# Editing a minibinder against the chaperone NapD

The target is the chaperone NapD from Ferrimonas.

Target sequence: MEHEYHVVSLVVHANPDKHQLVVEQLQQLSGAELVTHTKEHKYVVVIEGSTRQQVLDGIEAVQAMNGIVSTTLAYHQVDQLDSENAA

Starting binder: SEIRELILEAIEELSEIIIELIDAIEEGGASEEEPEEIVESYREAIEEAMEEFRGDREFLRAVVEFFSIYLLFRIAVREYRNQ

Modelled complex:
Amino acid sequence: MEHEYHVVSLVVHANPDKHQLVVEQLQQLSGAELVTHTKEHKYVVVIEGSTRQQVLDGIEAVQAMNGIVSTTLAYHQVDQLDSENAA
Amino acid sequence: SEIRELILEAIEELSEIIIELIDAIEEGGASEEEPEEIVESYREAIEEAMEEFRGDREFLRAVVEFFSIYLLFRIAVREYRNQ
């Protein structure tokens, strides 16, 4: 069976008063990484997974976070997983 | 390869520049430059590099982050102009 590596990114707009809460929630979400944010609490979040469903679950988790106003799918790429897939 | 490193450095530098432009827009909207032509001049090269360097996770991440930051910029500009 072939394995795939999924990467998606989201542009996230958050409530300015909840920046710390959003950062903490993102740090707790496995497979997700806060890449950067602006002063106005707009964030770029990357979600990785070995299956489409893992990435979809991550997107839903971000959408449900306390303090997040909106999410927009910015980019999606799928690569074939090679012998380095042990992670 | 030297081409991979050059493209990766350019992408990372553009990402940083675009973040600064977003911050400037959000602080008062005073951005005279729109990076769209610069981004579009790189788009074909980036897409070709993505095919050449398939499986390169670091390169893929940098490209994904770059286009995401550019989308964030376009959103910020639209929001500023609509106010």

None of these binders has been made or tested; all structures and binding effects are computed predictions.

## Ser68Pro/Leu72Phe

In the starting binder, our first parent, both positions lie on helix 3. Ser68 hydrogen-bonds to target Ser9, and Leu72 rests against target Val11, Thr38 and Lys42. What Ser68Pro/Leu72Phe produces is essentially unaltered predicted binding.

Proline has no hydroxyl, but the backbone of binder Val64 now bonds to target Ser9, perhaps compensating. Phe72 trades target Thr38 for Tyr43 and Val44. The parent stays.

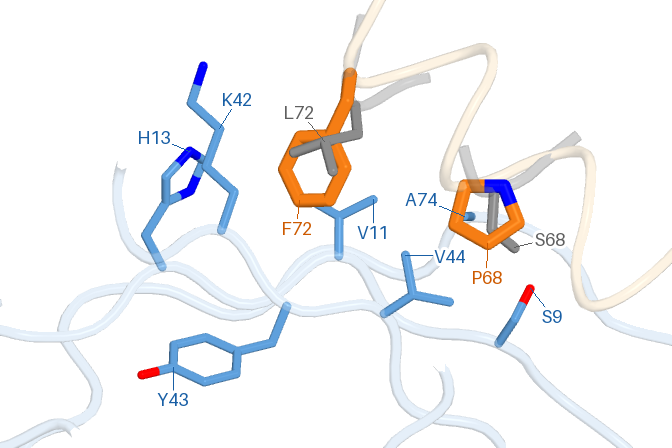
Ser68Pro/Leu72Phe near target Ser9, Val11 and Val44, with old side chains gray, new ones orange and target residues blue. Each close-up shows one of several predicted models, with close polar atoms joined by dashes; a bond that most other predictions lack is treated as absent in the text.

## Glu27Arg/Arg61Ile/Leu72Phe

Phe72 returns with edits at two salt-bridging residues: Glu27 on helix 1 pairs with target Lys39, and Arg61 on helix 3 with target Glu33 and Glu48. The combination seems to diminish predicted affinity.

Arg27 faces a like charge, and Ile61 contacts only target Tyr5. Lost charge pairing is the likely cost.

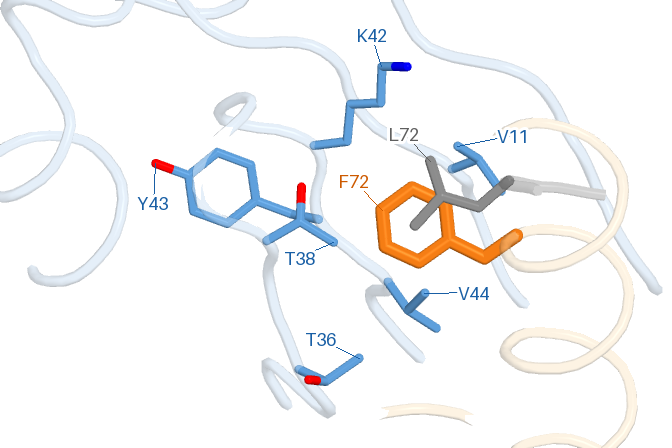
Leu72Phe among target Val11, Thr38, Lys42 and Val44.

## Arg57Leu/Ile69Gln/Leu72Trp

Along helix 3, Arg57 touches target Tyr5, Ile69 target Thr36, and Leu72 the patch around target Val11. The modelled complex bearing these edits is likely far looser than the parent's.

No reliable pose emerges, so contacts cannot explain why, though tryptophan may be too bulky.

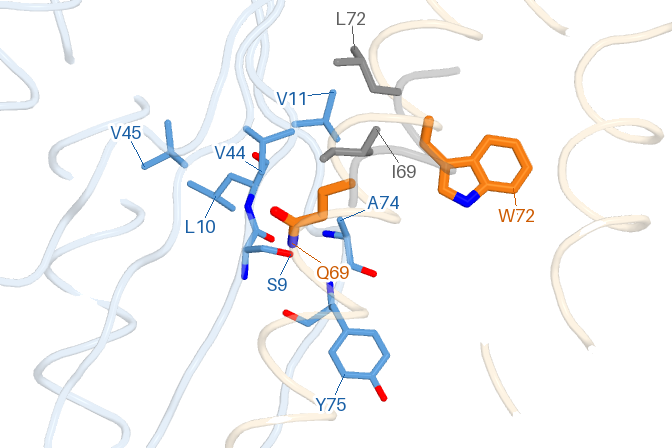
Ile69Gln/Leu72Trp laid onto the parent's pose, near target Ser9, Val11 and Val44.

## Leu60His/Val64Tyr/Glu65Met

These helix 3 residues lie across the target's strands: Leu60 on its Tyr5, Val7, Gln77 and Asp79, Val64 on its Val7, Ser9 and Tyr75, and Glu65 on its Val35. The predicted call for this design is reduced binding.

Its placement is uncertain. Tyrosine could plausibly crowd the space that valine fills.

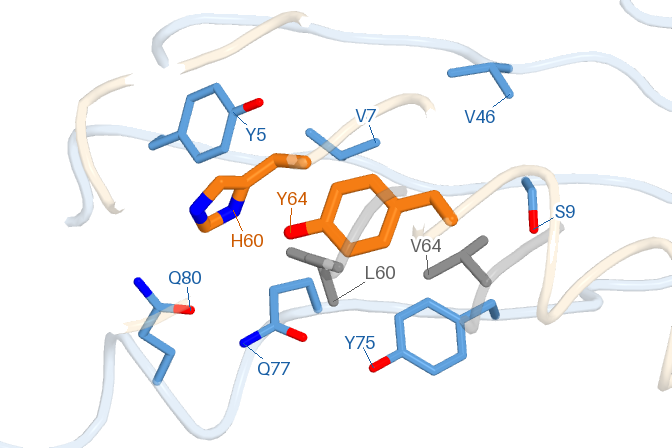
Leu60His/Val64Tyr near target Tyr5, Val7 and Tyr75.

## Glu27Tyr/Leu72Trp

Aromatic rings replace Glu27, the partner of target Lys39, and Leu72, beside target Val11. This variant is predicted to bind less strongly than the parent.

As with the earlier Trp72 design, the pose is unresolved, casting suspicion on tryptophan without isolating it.

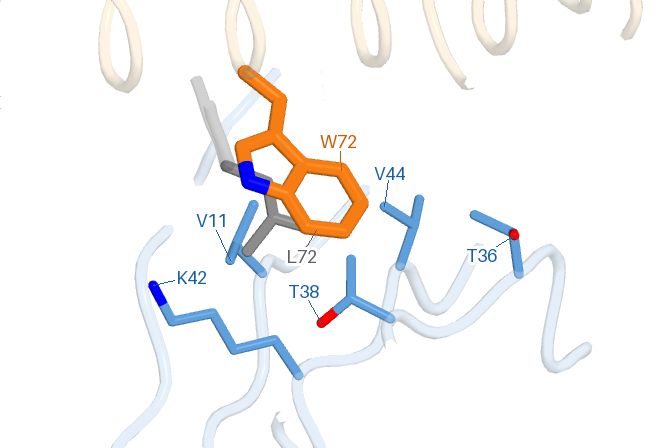
Leu72Trp near target Val11, Thr38 and Lys42.

## Gly55His

Gly55, in the loop before helix 3, only grazes target Asp79. What Gly55His produces is tighter predicted binding.

His55 hydrogen-bonds to target Asp79 and lies against it and target Leu81. A side chain where there was none probably anchors the loop, although binder Leu60 and Leu71 shed some contacts. This design becomes the parent.

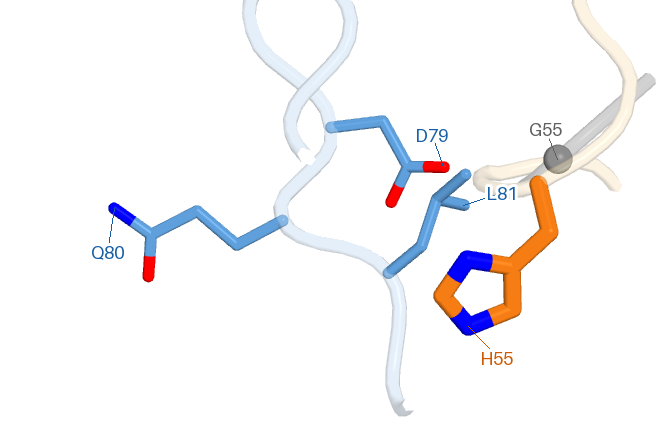
Gly55His beside target Asp79, Gln80 and Leu81.

## Glu27Phe/Phe67Leu

Glu27 pairs with target Lys39, while Phe67 on helix 3 leans on target Tyr75. The edits seem to leave predicted affinity intact.

Phe27 lies against target Lys39 and Glu40, and Leu67 still reaches the tyrosine, suggesting that neither the salt bridge nor the ring at 67 is essential. Neither edit is kept.

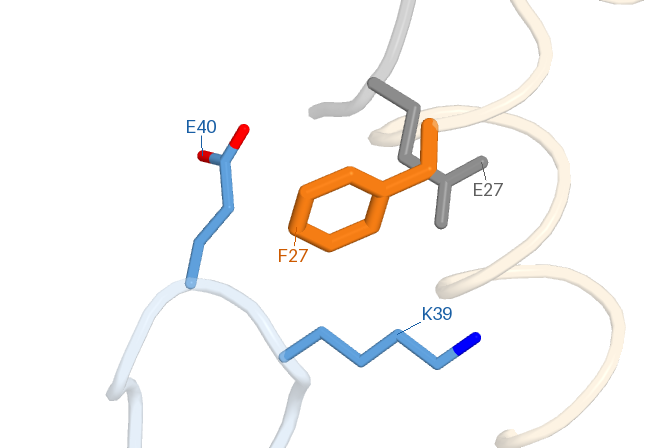
Glu27Phe beside target Lys39 and Glu40.

## Arg61Tyr/Ala76Asp

Arg61 bridges target Glu33 and Glu48; Ala76, farther along helix 3, has no stable contact. The modelled complex with this pair is likely much looser than the parent's.

Tyr61 hydrogen-bonds to target Glu33, and Asp76 gains a salt bridge to target Lys42. These apparently cannot replace a positive charge between two glutamates.

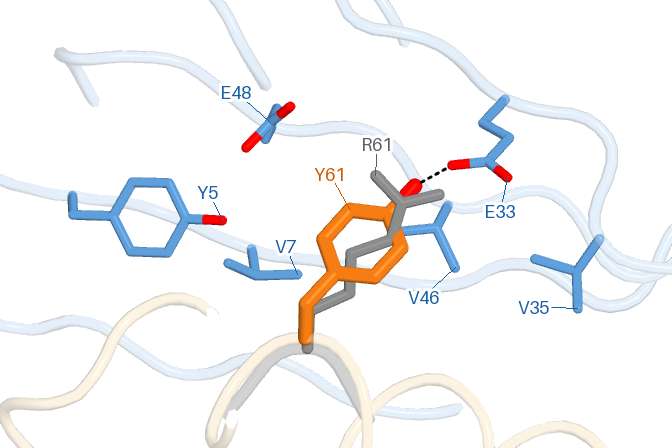
Arg61Tyr near target Glu33, Val46 and Glu48.

## Glu27Gly/Arg54Gln/Val64Ala

Glu27 meets target Lys39, loop residue Arg54 brushes target Asp79, and Val64 touches target Val7, Ser9 and Gln77. The predicted call is no appreciable change in binding.

Gly27 loses contact, and Gln54 remains peripheral. Ala64 touches target Val7 and Tyr75 and bonds to target Ser9 through its backbone. New packing by binder Arg57, Leu60 and Val63 may offset the losses. The parent stays.

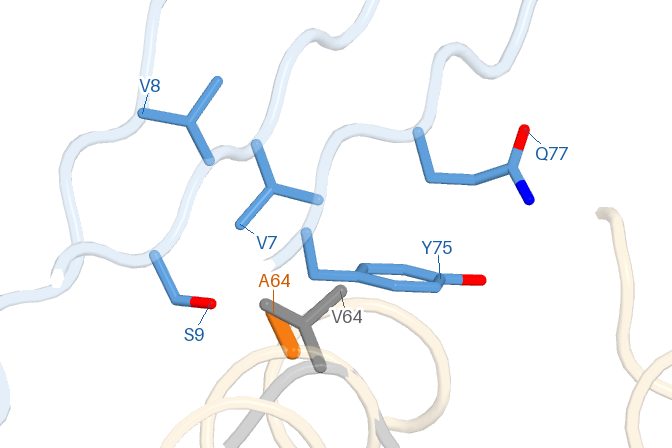
Val64Ala near target Val7, Ser9 and Tyr75.

## Ile22Val/Arg61Ile

Ile22 on helix 1 sits against target Thr38, and Arg61 holds the two target glutamates. The variant is expected to bind far less strongly than the parent.

Val22 makes no lasting contact, and Ile61 only skims target Glu48. Losing both helix 1 packing and the salt bridges probably accounts for the drop.

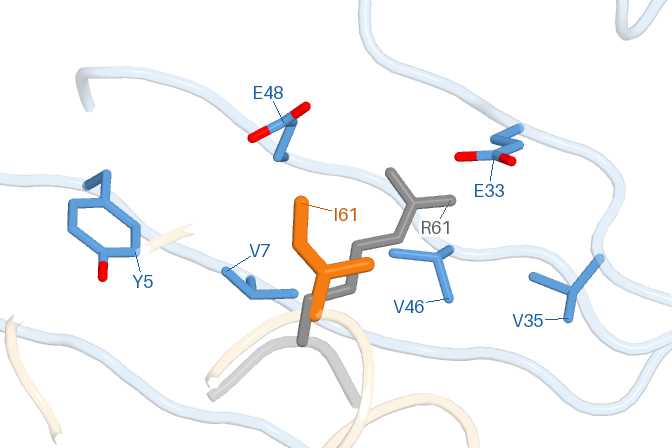
Arg61Ile near target Glu33, Val46 and Glu48.

## Arg61Leu/Ser68Leu/Leu72Asp

Besides Arg61 and its salt bridges, this design alters Ser68, bonded to target Ser9, and Leu72, against target Thr38 and Lys42. What the edits produce is much weaker predicted binding.

The binder cannot be placed with confidence. Lost charge at 61, bulk at 68 and a carboxylate near the target's valines are all possible causes.

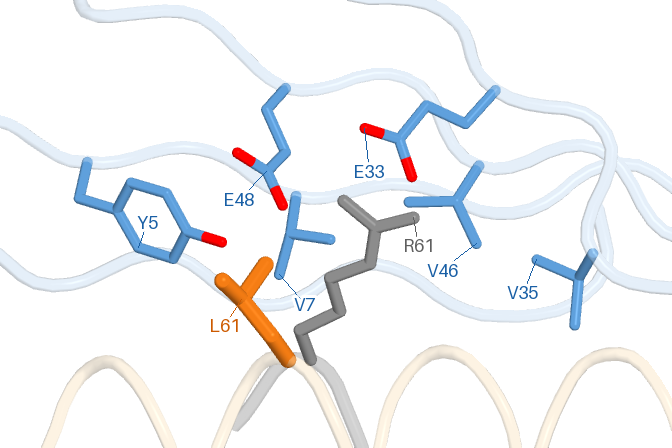
Arg61Leu laid onto the parent's pose, near target Glu33 and Glu48.

## Asp23Glu/Arg61Pro

Asp23 on helix 1 hydrogen-bonds to the backbone of target Lys39, while Arg61 pairs with target Glu33 and Glu48. These edits seem to diminish computed affinity.

Glu23 loses its hold, and Pro61 touches target Val7 and Glu48 without salt bridges. Proline may also strain the helix.

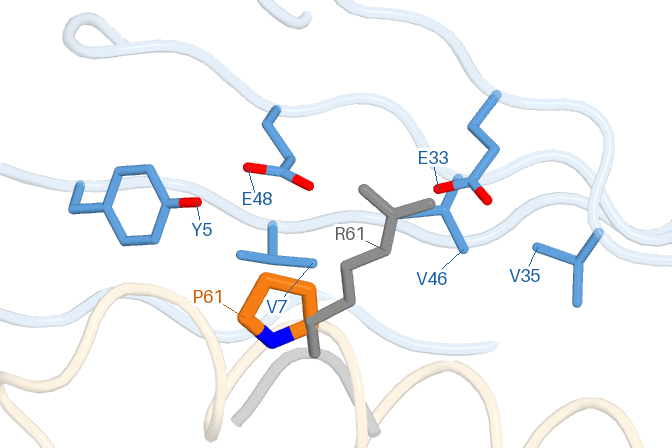
Arg61Pro near target Val7, Glu33 and Glu48.

## Glu65Lys/Ser68Gly

Glu65 rests on target Val35; Ser68 bonds to target Ser9 and touches target Val44. The modelled complex bearing Glu65Lys/Ser68Gly is likely far tighter than the parent's.

Lys65 forms a salt bridge with target Glu33 and lies across target Val35 and Val46, suiting its charged tip and hydrocarbon stem. Gly68 makes only faint contacts but may let the helix settle closer. Neither edit is isolated, and both enter the new parent.

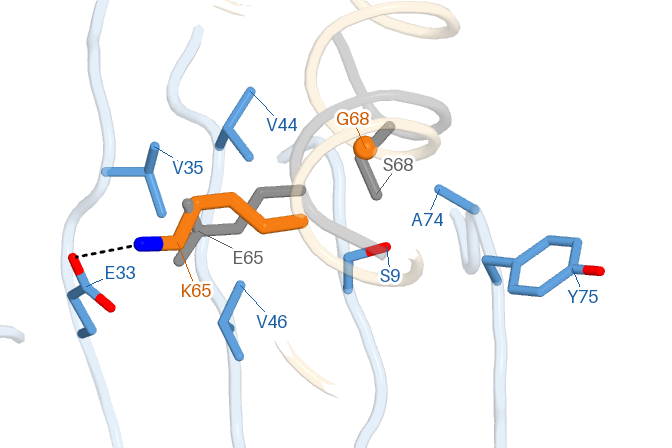
Glu65Lys/Ser68Gly near target Ser9, Glu33, Val35 and Val44.

## Met50Phe/Arg61Tyr

Met50 on helix 2 spans target Tyr75 and Gln77, and Arg61 still bridges both target glutamates. The predicted call here is reduced binding.

Phe50 keeps only target Gln77. Tyr61 packs broadly and hydrogen-bonds to target Glu33, yet the missing charge probably matters even with binder Lys65 nearby.

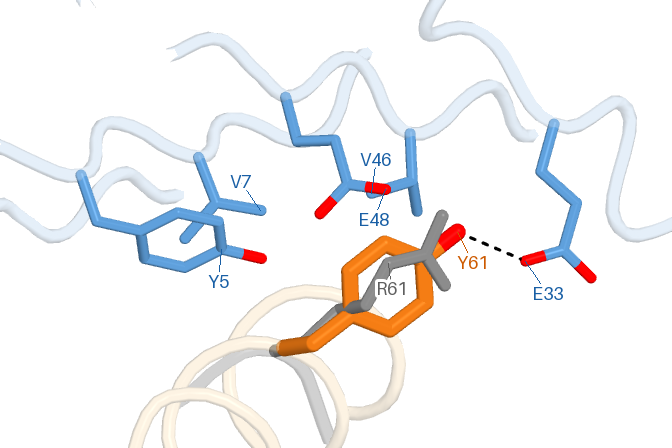
Arg61Tyr near target Val7, Glu33, Val46 and Glu48.

## Ser15Val/Glu27Asp/Phe67Met

Ser15 on helix 1 has no stable target contact, Glu27 now only brushes target Lys39, and Phe67 rests on target Tyr75. This variant is predicted to bind more strongly than the parent.

Asp27 forms a salt bridge with target Lys39, Met67 keeps the tyrosine contact, and Val15 stays off the interface. Binder Glu47 gains a hydrogen bond to target Tyr75, and binder Arg57 one to the backbone of target His3. These polar contacts may explain the gain, though no single edit can claim it. All three are carried forward.

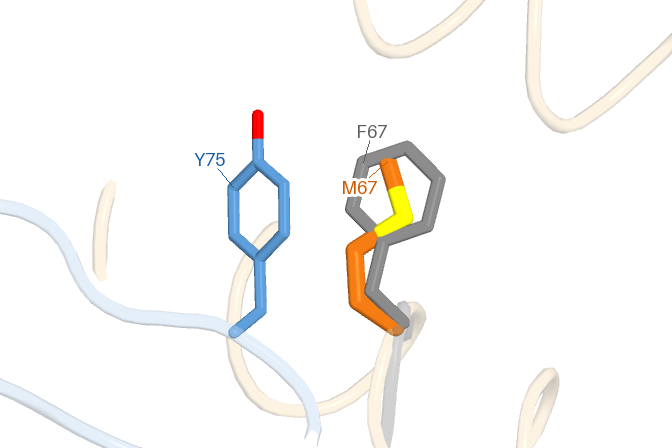
Phe67Met beside target Tyr75.

## Glu33Pro/Met50Phe/Val64Ala

The binder's own Glu33, on helix 2, has no regular target partner. Met50 touches target Tyr75 and Gln77, as does Val64, which also covers target Val7, Val8 and Ser9. The edits seem to diminish predicted affinity.

Pro33 remains off the interface, Phe50 again loses target Tyr75, and Ala64 gives up packing against target Val8, Ser9 and Gln77. Thinner packing may be responsible, though Ala64 is tolerated in an earlier combination.

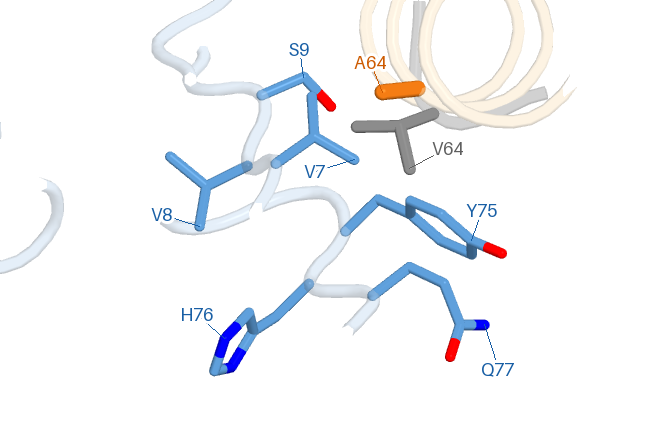
Val64Ala near target Val7, Val8, Ser9 and Gln77.

## Glu47Arg/Leu60Met

Glu47 on helix 2 hydrogen-bonds to target Tyr75, and Leu60 touches target Gln77. The modelled complex with these edits is likely looser than the parent's.

Met60 reaches more of the target, including its Tyr5, Val7 and Asp79. However, Arg47 loses the hydrogen bond, and binder Arg57 loses its bonds to the target's N-terminal backbone. These losses may outweigh the extra packing.

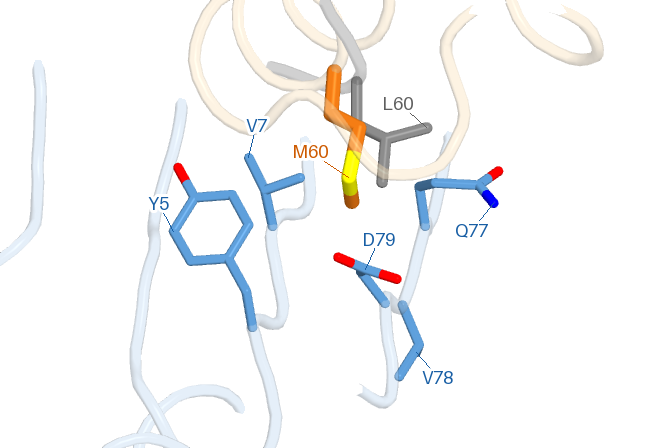
Leu60Met near target Tyr5, Val7, Gln77 and Asp79.

## What NapD wants from a binder

The best design overall carries Ser15Val/Glu27Asp/Gly55His/Glu65Lys/Phe67Met/Ser68Gly. It has a confidently modelled interface and is predicted to bind far more tightly than the start.

Final binder: SEIRELILEAIEELVEIIIELIDAIEDGGASEEEPEEIVESYREAIEEAMEEFRHDREFLRAVVKFMGIYLLFRIAVREYRNQ

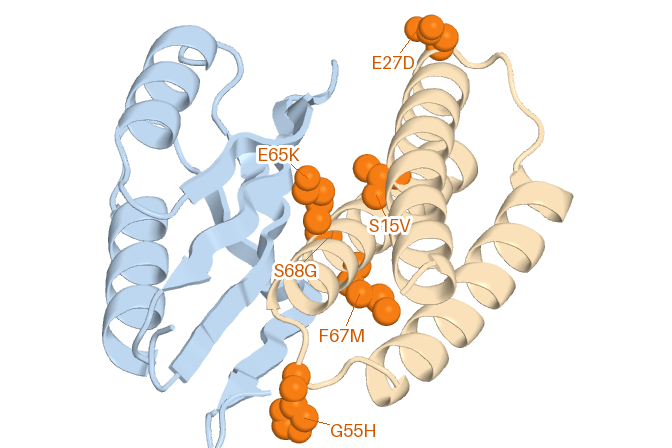
The final complex, with the target pale blue, the binder pale orange and side chains that differ from the start as orange spheres.

The predictions favor helix 3 lying across the target's strands, with moderately sized hydrophobic side chains at binder positions 64, 67, 69, 71, 72 and 75. They favor positive charge facing target Glu33 and Glu48, supplied by Arg61 and Lys65, the latter accompanied by glycine at 68.

Around this core, they favor His55 bonding to target Asp79, the only gain traced to a single edit, and keeping Glu47 and Met50 against target Tyr75. Binder position 27 is more permissive, though an acidic residue suits target Lys39.

The clearest thing to avoid is replacing Arg61: every design that does so has weaker predicted binding, although each carries other edits too. With the same caveat, the predictions disfavor tryptophan at 72 and phenylalanine at 50.